# Nanobody mutations against the immunity protein CdiI

The target is the immunity protein CdiI from Gammaproteobacteria.

Target sequence: MNKLLLSWSISQKGGTKKSNCWDDIVNFLDNLRLSSGCVTVDKLDDENYLISEIQVRMEKGFYLVTFLNEKDEVMSINDLKQPDEKVLILGDYWPASQLTKDFDLVVKIFKEFFDTGNVSTDLLN

Starting nanobody, numbered sequentially along the chain: EVQLLESGGGEVQPGGSLRLSCAASGFKFRLYSMSWYRQAPGKQREWVSTISSDGITDYAESVKGRFTISRDNAKNTLYLQMSSLRAEDTAVYYCAKAIGVLLGNIKLESEFSYWGQGTLVTVKP

The two are predicted to dock like this:
Amino acid sequence: MNKLLLSWSISQKGGTKKSNCWDDIVNFLDNLRLSSGCVTVDKLDDENYLISEIQVRMEKGFYLVTFLNEKDEVMSINDLKQPDEKVLILGDYWPASQLTKDFDLVVKIFKEFFDTGNVSTDLLN
Amino acid sequence: EVQLLESGGGEVQPGGSLRLSCAASGFKFRLYSMSWYRQAPGKQREWVSTISSDGITDYAESVKGRFTISRDNAKNTLYLQMSSLRAEDTAVYYCAKAIGVLLGNIKLESEFSYWGQGTLVTVKP
Repeated sequence: MNKLLLSWSISQKGGTKKSNCWDDIVNFLDNLRLSSGCVTVDKLDDENYLISEIQVRMEKGFYLVTFLNEKDEVMSINDLKQPDEKVLILGDYWPASQLTKDFDLVVKIFKEFFDTGNVSTDLLN
Repeated sequence: EVQLLESGGGEVQPGGSLRLSCAASGFKFRLYSMSWYRQAPGKQREWVSTISSDGITDYAESVKGRFTISRDNAKNTLYLQMSSLRAEDTAVYYCAKAIGVLLGNIKLESEFSYWGQGTLVTVKP
């Protein structure tokens, strides 16, 4: 029984809704891909405390995915094969090693979080 | 559940000072960017200041040099120290939590997902 809260900011328009439906999440990820902004899914406990979270931020095809696990650790993509450069995303610079251009990978990571509340360390660390 | 409760508003003479507080609960406060917004009667809500999880601050031009945002992660409390107050600072001031972790210098209203009820600041004419 997942208590999930979906939040977004896409094309400078935001919102929040309960999301127990994967199709809702996919729809917002698709909207993000066609525009810019961010999509967040929060896992809440039975008392609605925010215990873990997945977010993706995107601009111009560069995706920054961050995962907050239940141990307060923040994980991201760590691709050491990327150039030593920074990319501007939504007003901030991020190392290219923390980014992906692969939308299918973003969807896979979000699906794992949706299904389990966690994300494999093979995907994020 | 995520809750934000502002306090410290009141009536003050021009040139005076006030300190606003925002008590936060229901999430890992230290991990999120936090912001102050304000809304004068009949006007749209406007950004005042943001402080990131690692303490980086930014301010609206209209308050720069007069307002100081700060946070106490041990007390889960956000602050706004206001000085040299002017009549145009009269507004309801709102505390807001970013929609995800690892957000840098954000000031776009749609990137904040939880809001307090507000505290009124009145600067006498």

All structures and binding outcomes here come from prediction, and none has been measured.

## S113L

The S113L change seems to do nothing to predicted binding. In the binder's CDR3, S113 only grazes target S7 and T16. Leucine lies against target G14 and G15 instead, while binder Y32 loses its hydrogen bond to target E53 and nearby packing loosens. Gains and losses may cancel, and the starting design remains the parent sequence, the best so far.

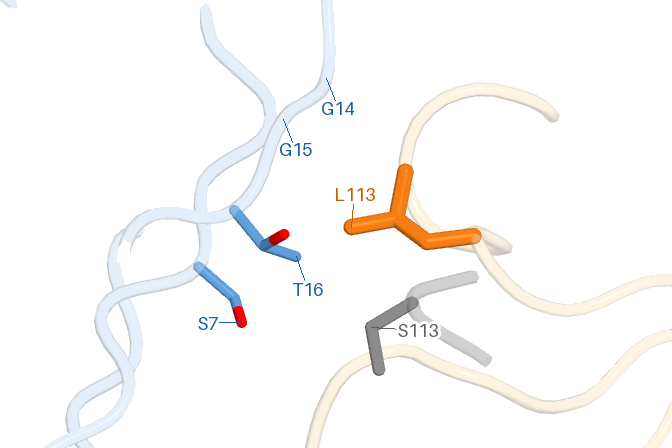
S113L near target S7, G14, G15 and T16, with the old side chain gray, the new one orange and target residues blue. Each close-up shows one of several predicted models, with close polar atoms joined by dashes; the text goes by what most predictions agree on, which may be fewer bonds.

## Y32D

Against the parent sequence, the Y32D mutant loses heavily on predicted affinity. Y32, in CDR1, rests against target E53 and hydrogen-bonds to it. Aspartate is much shorter and would bring a negative charge toward that glutamate. This explanation is an inference, since the mutant cannot be placed reliably on the target. Tyrosine stays.

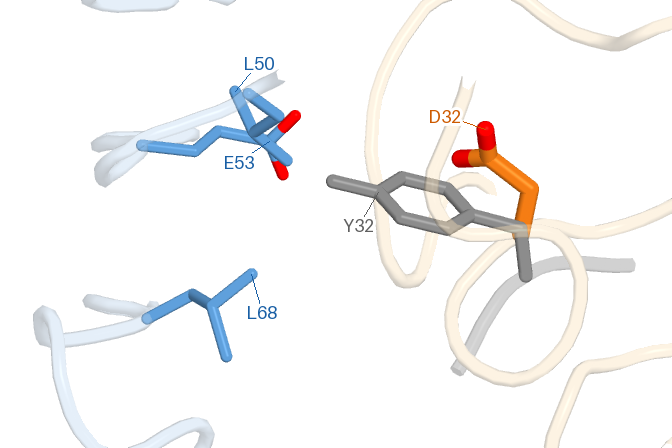
Y32D with target L50, E53 and L68.

## Y32K

For mutant Y32K, predicted affinity is sharply down. Lysine might seem a natural partner for target E53, but again no trustworthy pose emerges. Since both charges fare badly, the site probably depends on the shape of tyrosine's ring and the placement of its hydroxyl. The parent sequence is unchanged.

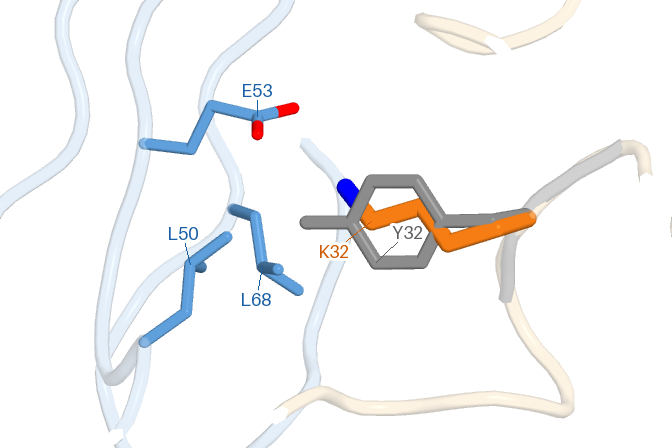
Y32K laid onto the earlier design's pose, beside target L50, E53 and L68.

## S113T

A change is made to the binder: S113T. The predicted outcome for binding is an improvement. Where serine only brushes target S7 and T16, threonine packs against T16. Its extra methyl group plausibly fills a small gap while preserving the hydroxyl, whereas the longer leucine settles elsewhere without benefit. S113T joins the parent sequence.

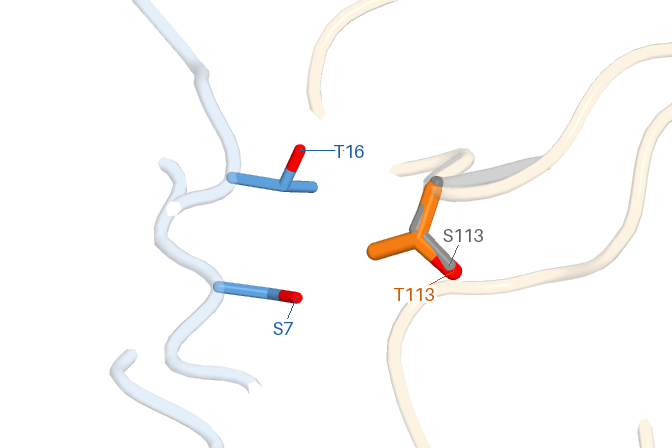
S113T beside target S7 and T16.

## G26S/Y32H

The G26S/Y32H change seems to hurt predicted binding badly. In CDR1, G26 makes a backbone-to-backbone hydrogen bond with target L50, while serine merely skims target Y49. Histidine keeps none of tyrosine's hold on target E53, and binder E1 loses its backbone bond to target E47. Either mutation could be responsible, and neither is kept.

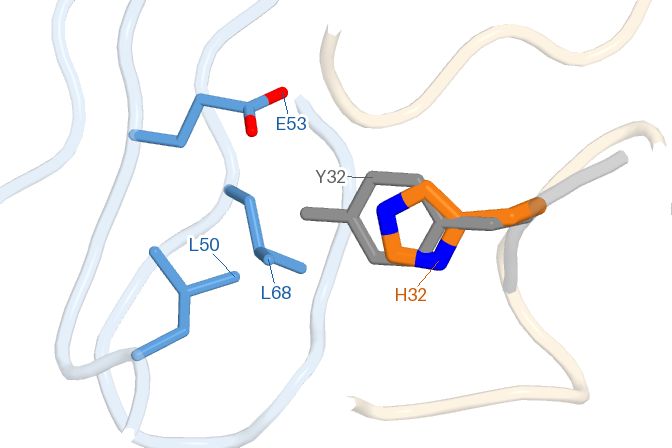
Y32H with target L50, E53 and L68.

## S110T

Against the parent sequence, S110T loses by a wide margin on computed affinity. S110, in CDR3, hydrogen-bonds to target S9 and sits against target K13. Threonine hardly reaches S9, and binder T113 also comes away from target T16. The same added methyl that helps at position 113 may prevent the hydroxyl from lining up here, so serine stays.

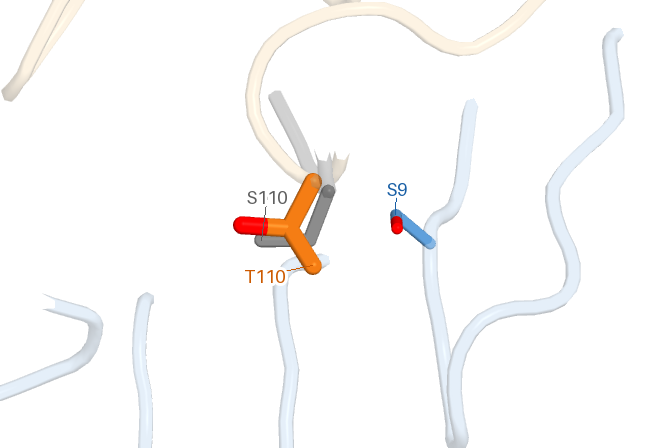
S110T beside target S9, with the old binder laid onto the new pose.

## K97V/T113Q

Mutant K97V/T113Q registers a steep drop in predicted affinity. In the parent's CDR3, K97 has only glancing contact with target L50, and T113 rests on target T16. The mutations remove a charge and lengthen a compact side chain, but without a dependable pose the contacts cannot explain the loss. Both are discarded.

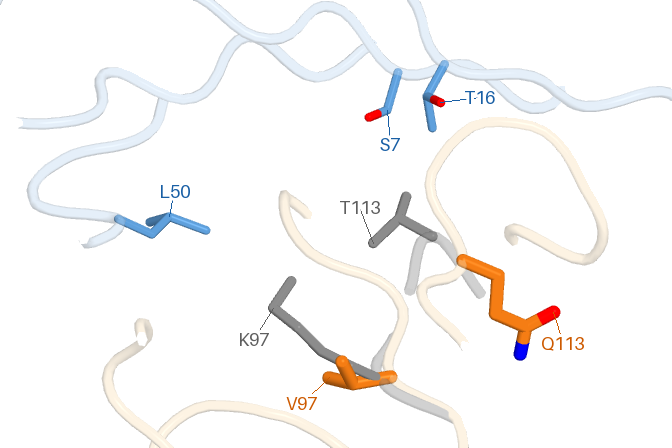
K97V/T113Q laid onto the earlier design's pose, with target S7, T16 and L50.

## F27L

The binder receives F27L, and the predicted outcome is a large decline. F27, in CDR1, packs against target L50, whereas leucine only grazes target Y49. Binder K28 gains a hydrogen bond to the L50 backbone, but the backbone bonds from binder E1 to target E47 and from binder G26 to L50 disappear. The aromatic ring probably helps hold this stretch in register, and it is retained.

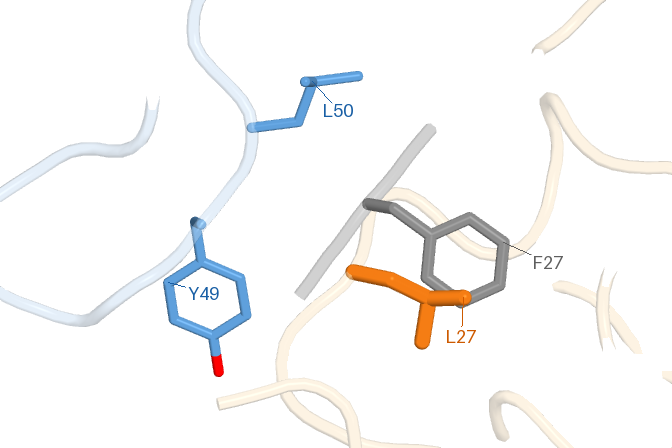
F27L beside target Y49 and L50.

## G100N/Y114F

The G100N/Y114F change, both mutations in CDR3, seems to hurt modelled binding greatly. G100 scarcely meets target E53 and Q55, while asparagine packs against Q55. Phenylalanine loses tyrosine's contact with target L5. Binder I99 also leaves target W8, and the salt bridge from binder E111 to target R57 breaks. A side chain at position 100 may disturb the loop, though this pair cannot establish that. Neither is carried forward.

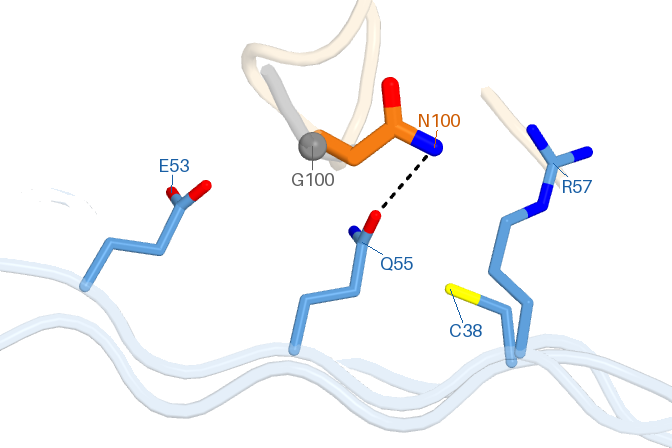
G100N among target C38, E53, Q55 and R57.

## K28P/G104K

Against the parent sequence, K28P/G104K wins on predicted affinity. In CDR1, proline gives up lysine's salt bridge to target D72 but packs against both D72 and the hydrophobic L68. In CDR3, K104 lies against target D92, replacing glycine's backbone hydrogen bond. The backbones of binder V101 and L102 now bond to target R57, and binder Y32 gains contact with target L50.

Salt bridges from binder R30 to target D72 and from binder E111 to R57 also vanish, suggesting that close fit and backbone bonding outweigh these charge pairs. The credit cannot be divided between the mutations, and both join S113T in the parent sequence.

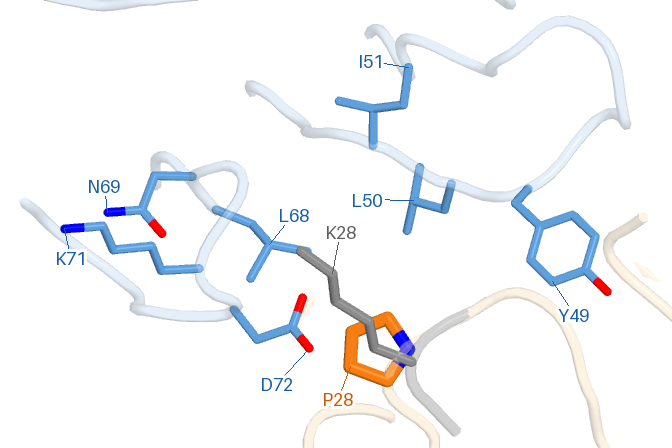
K28P with nearby target residues, including Y49, L50, L68 and D72.

## G100L/V101Q

For G100L/V101Q, the affinity prediction points far down. In CDR3, leucine reaches target C38 and R57. Glutamine hydrogen-bonds to target E53 and T66 but abandons valine's hydrophobic contacts with target L68 and V74. Binder I99 also trades its backbone bond with target T40 for one with Q55. The new contacts may come at the cost of a well-seated loop, and the pair is dropped.

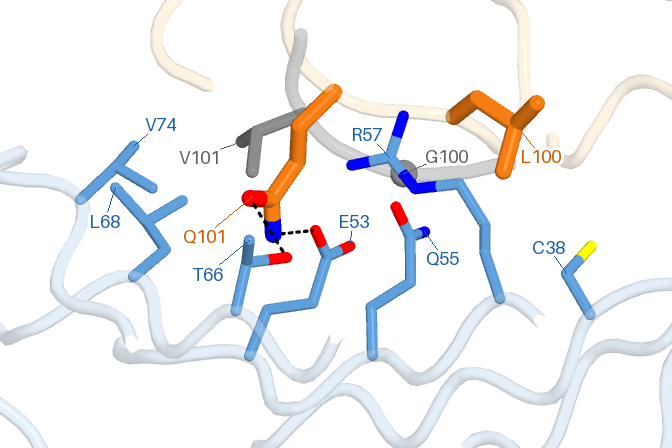
G100L/V101Q among target C38, E53, Q55, R57, T66, L68 and V74.

## F27I/L108S

A double change is made to the binder: F27I/L108S. The expected outcome for binding is a decline. In CDR1, isoleucine preserves the contact with target L50, though it may fit less well than phenylalanine. In CDR3, the small serine loses leucine's packing against target Q12. That is the visible loss, but neither mutation is tested alone, and the parent sequence stands.

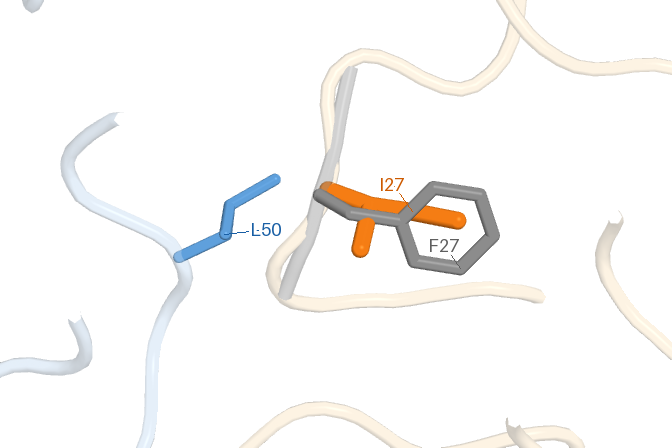
F27I beside target L50.

## L31A/N105Y

The L31A/N105Y change seems to do severe harm to predicted binding. Shortening L31 in CDR1 removes its contact with target D72. In CDR3, N105 hydrogen-bonds to the backbone of target G91, whereas tyrosine bonds to and leans on target D92. Binder E1 also loses its packing with target N48. The new contacts apparently fail to repay these losses, and neither mutation is kept.

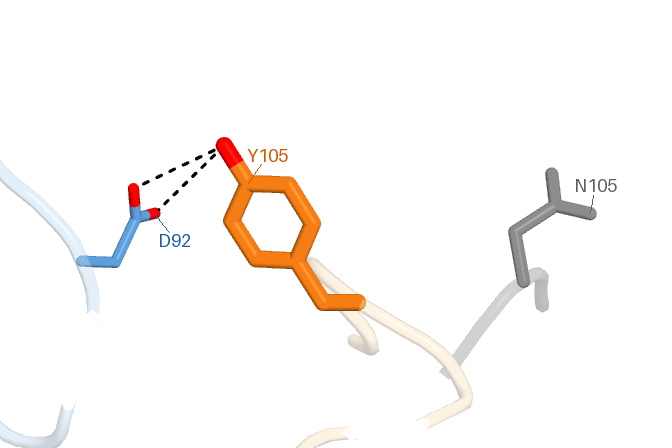
N105Y beside target D92, with the old binder laid onto the new pose.

## I99Q/V101I

Against the parent sequence, I99Q/V101I loses on modelled affinity. In CDR3, I99 covers target S7, W8 and C38. Glutamine hydrogen-bonds to target T40 and the W8 backbone but leaves C38. Isoleucine at 101 keeps valine's contacts and adds target T66, while binder L102 slips off target V74. Burying a polar amide or crowding the loop could each be costly. The parent sequence is retained.

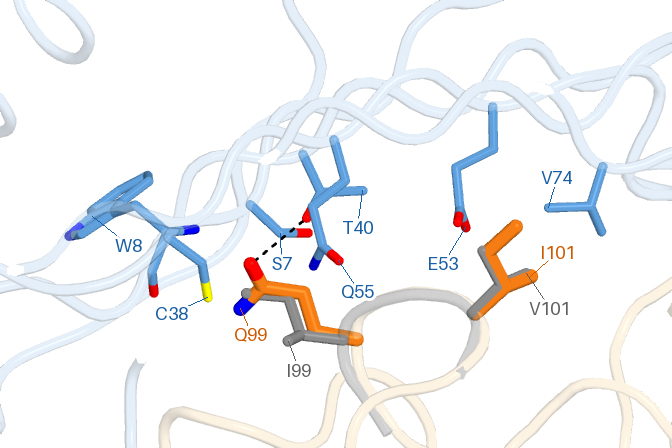
I99Q/V101I among target S7, W8, C38, T40, E53, Q55 and V74.

## I99H/N105H

Predicted affinity reads down for mutant I99H/N105H. H99 contacts target S7, C38 and T40 but no longer W8, while H105 preserves the bond to the target G91 backbone. Binder S110 loses its packing against target S9 and K13. Together with the glutamine result, this suggests that position 99 prefers an aliphatic side chain, although both tests include a second mutation. This pair is also set aside.

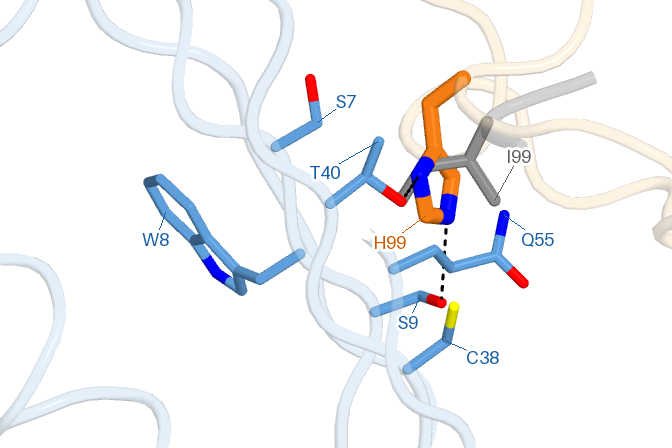
I99H among target S7, W8, S9, C38, T40 and Q55.

## G100R

The binder takes G100R, and the computed outcome for binding is a steep decline. Arginine packs against target C38 and R57 and bonds to the backbone of target L90. However, the pose shifts, and CDR1 loses packing with target L50, E53 and D72. Every mutant replacing G100 fares badly, and this one isolates the position. Glycine probably lets the loop sit close without displacing its neighbors, and it stays.

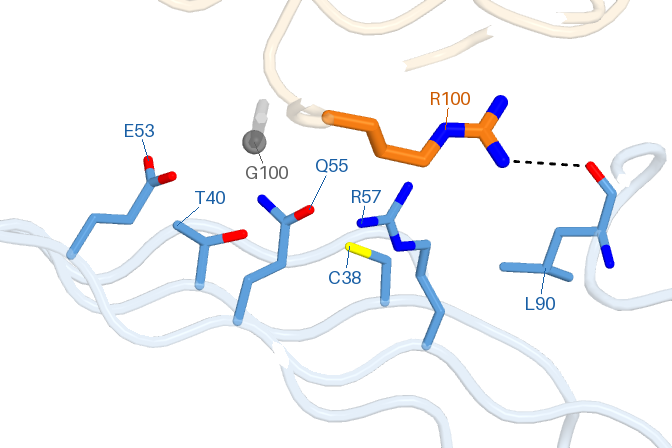
G100R among target C38, T40, E53, Q55, R57 and L90.

## L108Y

The L108Y change seems to make no real difference to predicted binding. Tyrosine rests on target Q12 as leucine does, and binder S110 adds a hydrogen bond to the Q12 backbone without evident benefit. This CDR3 position appears to accept either large side chain. The parent sequence keeps leucine.

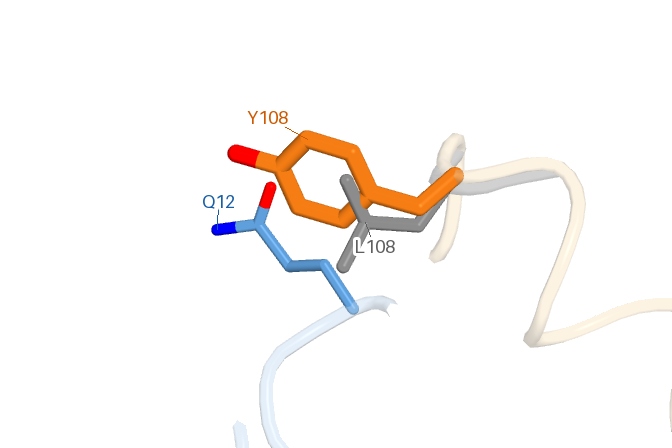
L108Y beside target Q12.

## Y114I

Against the parent sequence, Y114I roughly ties on predicted affinity. Y114, at the end of CDR3, lies against target L5, whereas isoleucine makes no lasting contact with the target. That packing therefore seems to contribute little. The mutation is not carried forward.

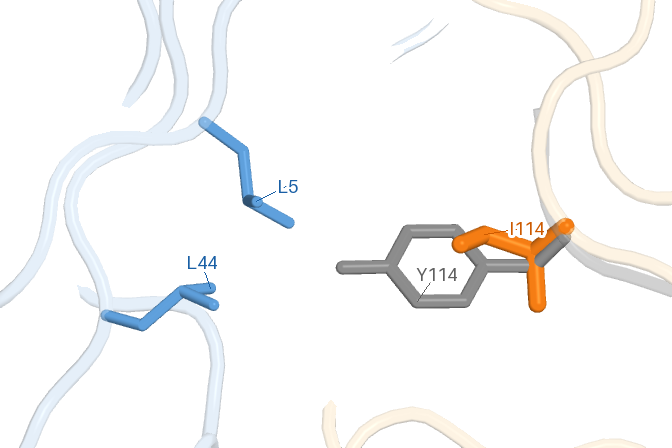
Y114I near target L5 and L44.

## K28P/G104K/S113T

The best design in the series carries K28P/G104K/S113T. Its predicted binding is far better than that of the starting nanobody, and its interface is modelled with confidence.

Final sequence: EVQLLESGGGEVQPGGSLRLSCAASGFPFRLYSMSWYRQAPGKQREWVSTISSDGITDYAESVKGRFTISRDNAKNTLYLQMSSLRAEDTAVYYCAKAIGVLLKNIKLESEFTYWGQGTLVTVKP

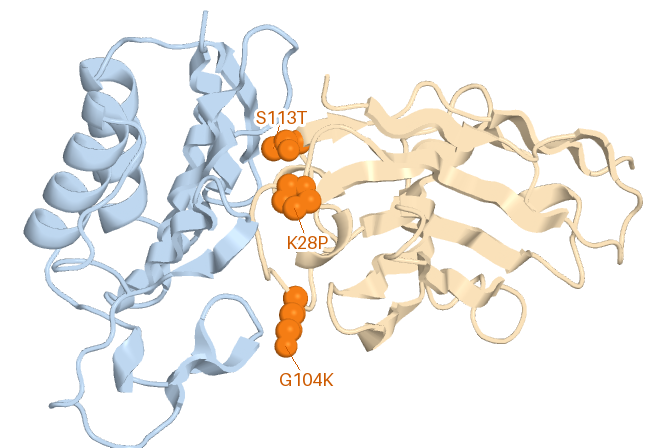
The whole final complex, with the target pale blue, the binder pale orange and the side chains of K28P/G104K/S113T as orange spheres.

## What CdiI wants from a binder

In CDR1, the predictions favor aromatic residues: F27 against target L50, and Y32 against target L50 and E53, with a hydrogen bond to the glutamate. Backbone bonds from binder E1, V2 and G26 accompany them along the target loop from E47 to L50. Proline at 28, against target L68 and D72, is favored together with lysine at 104, against target D92.

In CDR3, they favor glycine at 100, serine at 110 for its bond to target S9, and threonine at 113. Paired mutations suggest, less firmly, keeping aliphatic side chains at 99, over target S7, W8 and C38, and at 101, over target L68 and V74. Binder positions 108 and 114 are more forgiving, accepting tyrosine and isoleucine respectively.

The predictions argue against a charge at binder position 32, loss of the ring at 27, a bulky side chain at 100 and branching at 110. Added hydrogen bonds or packing are not expected to help when they disturb the existing fit of CDR1 and CDR3.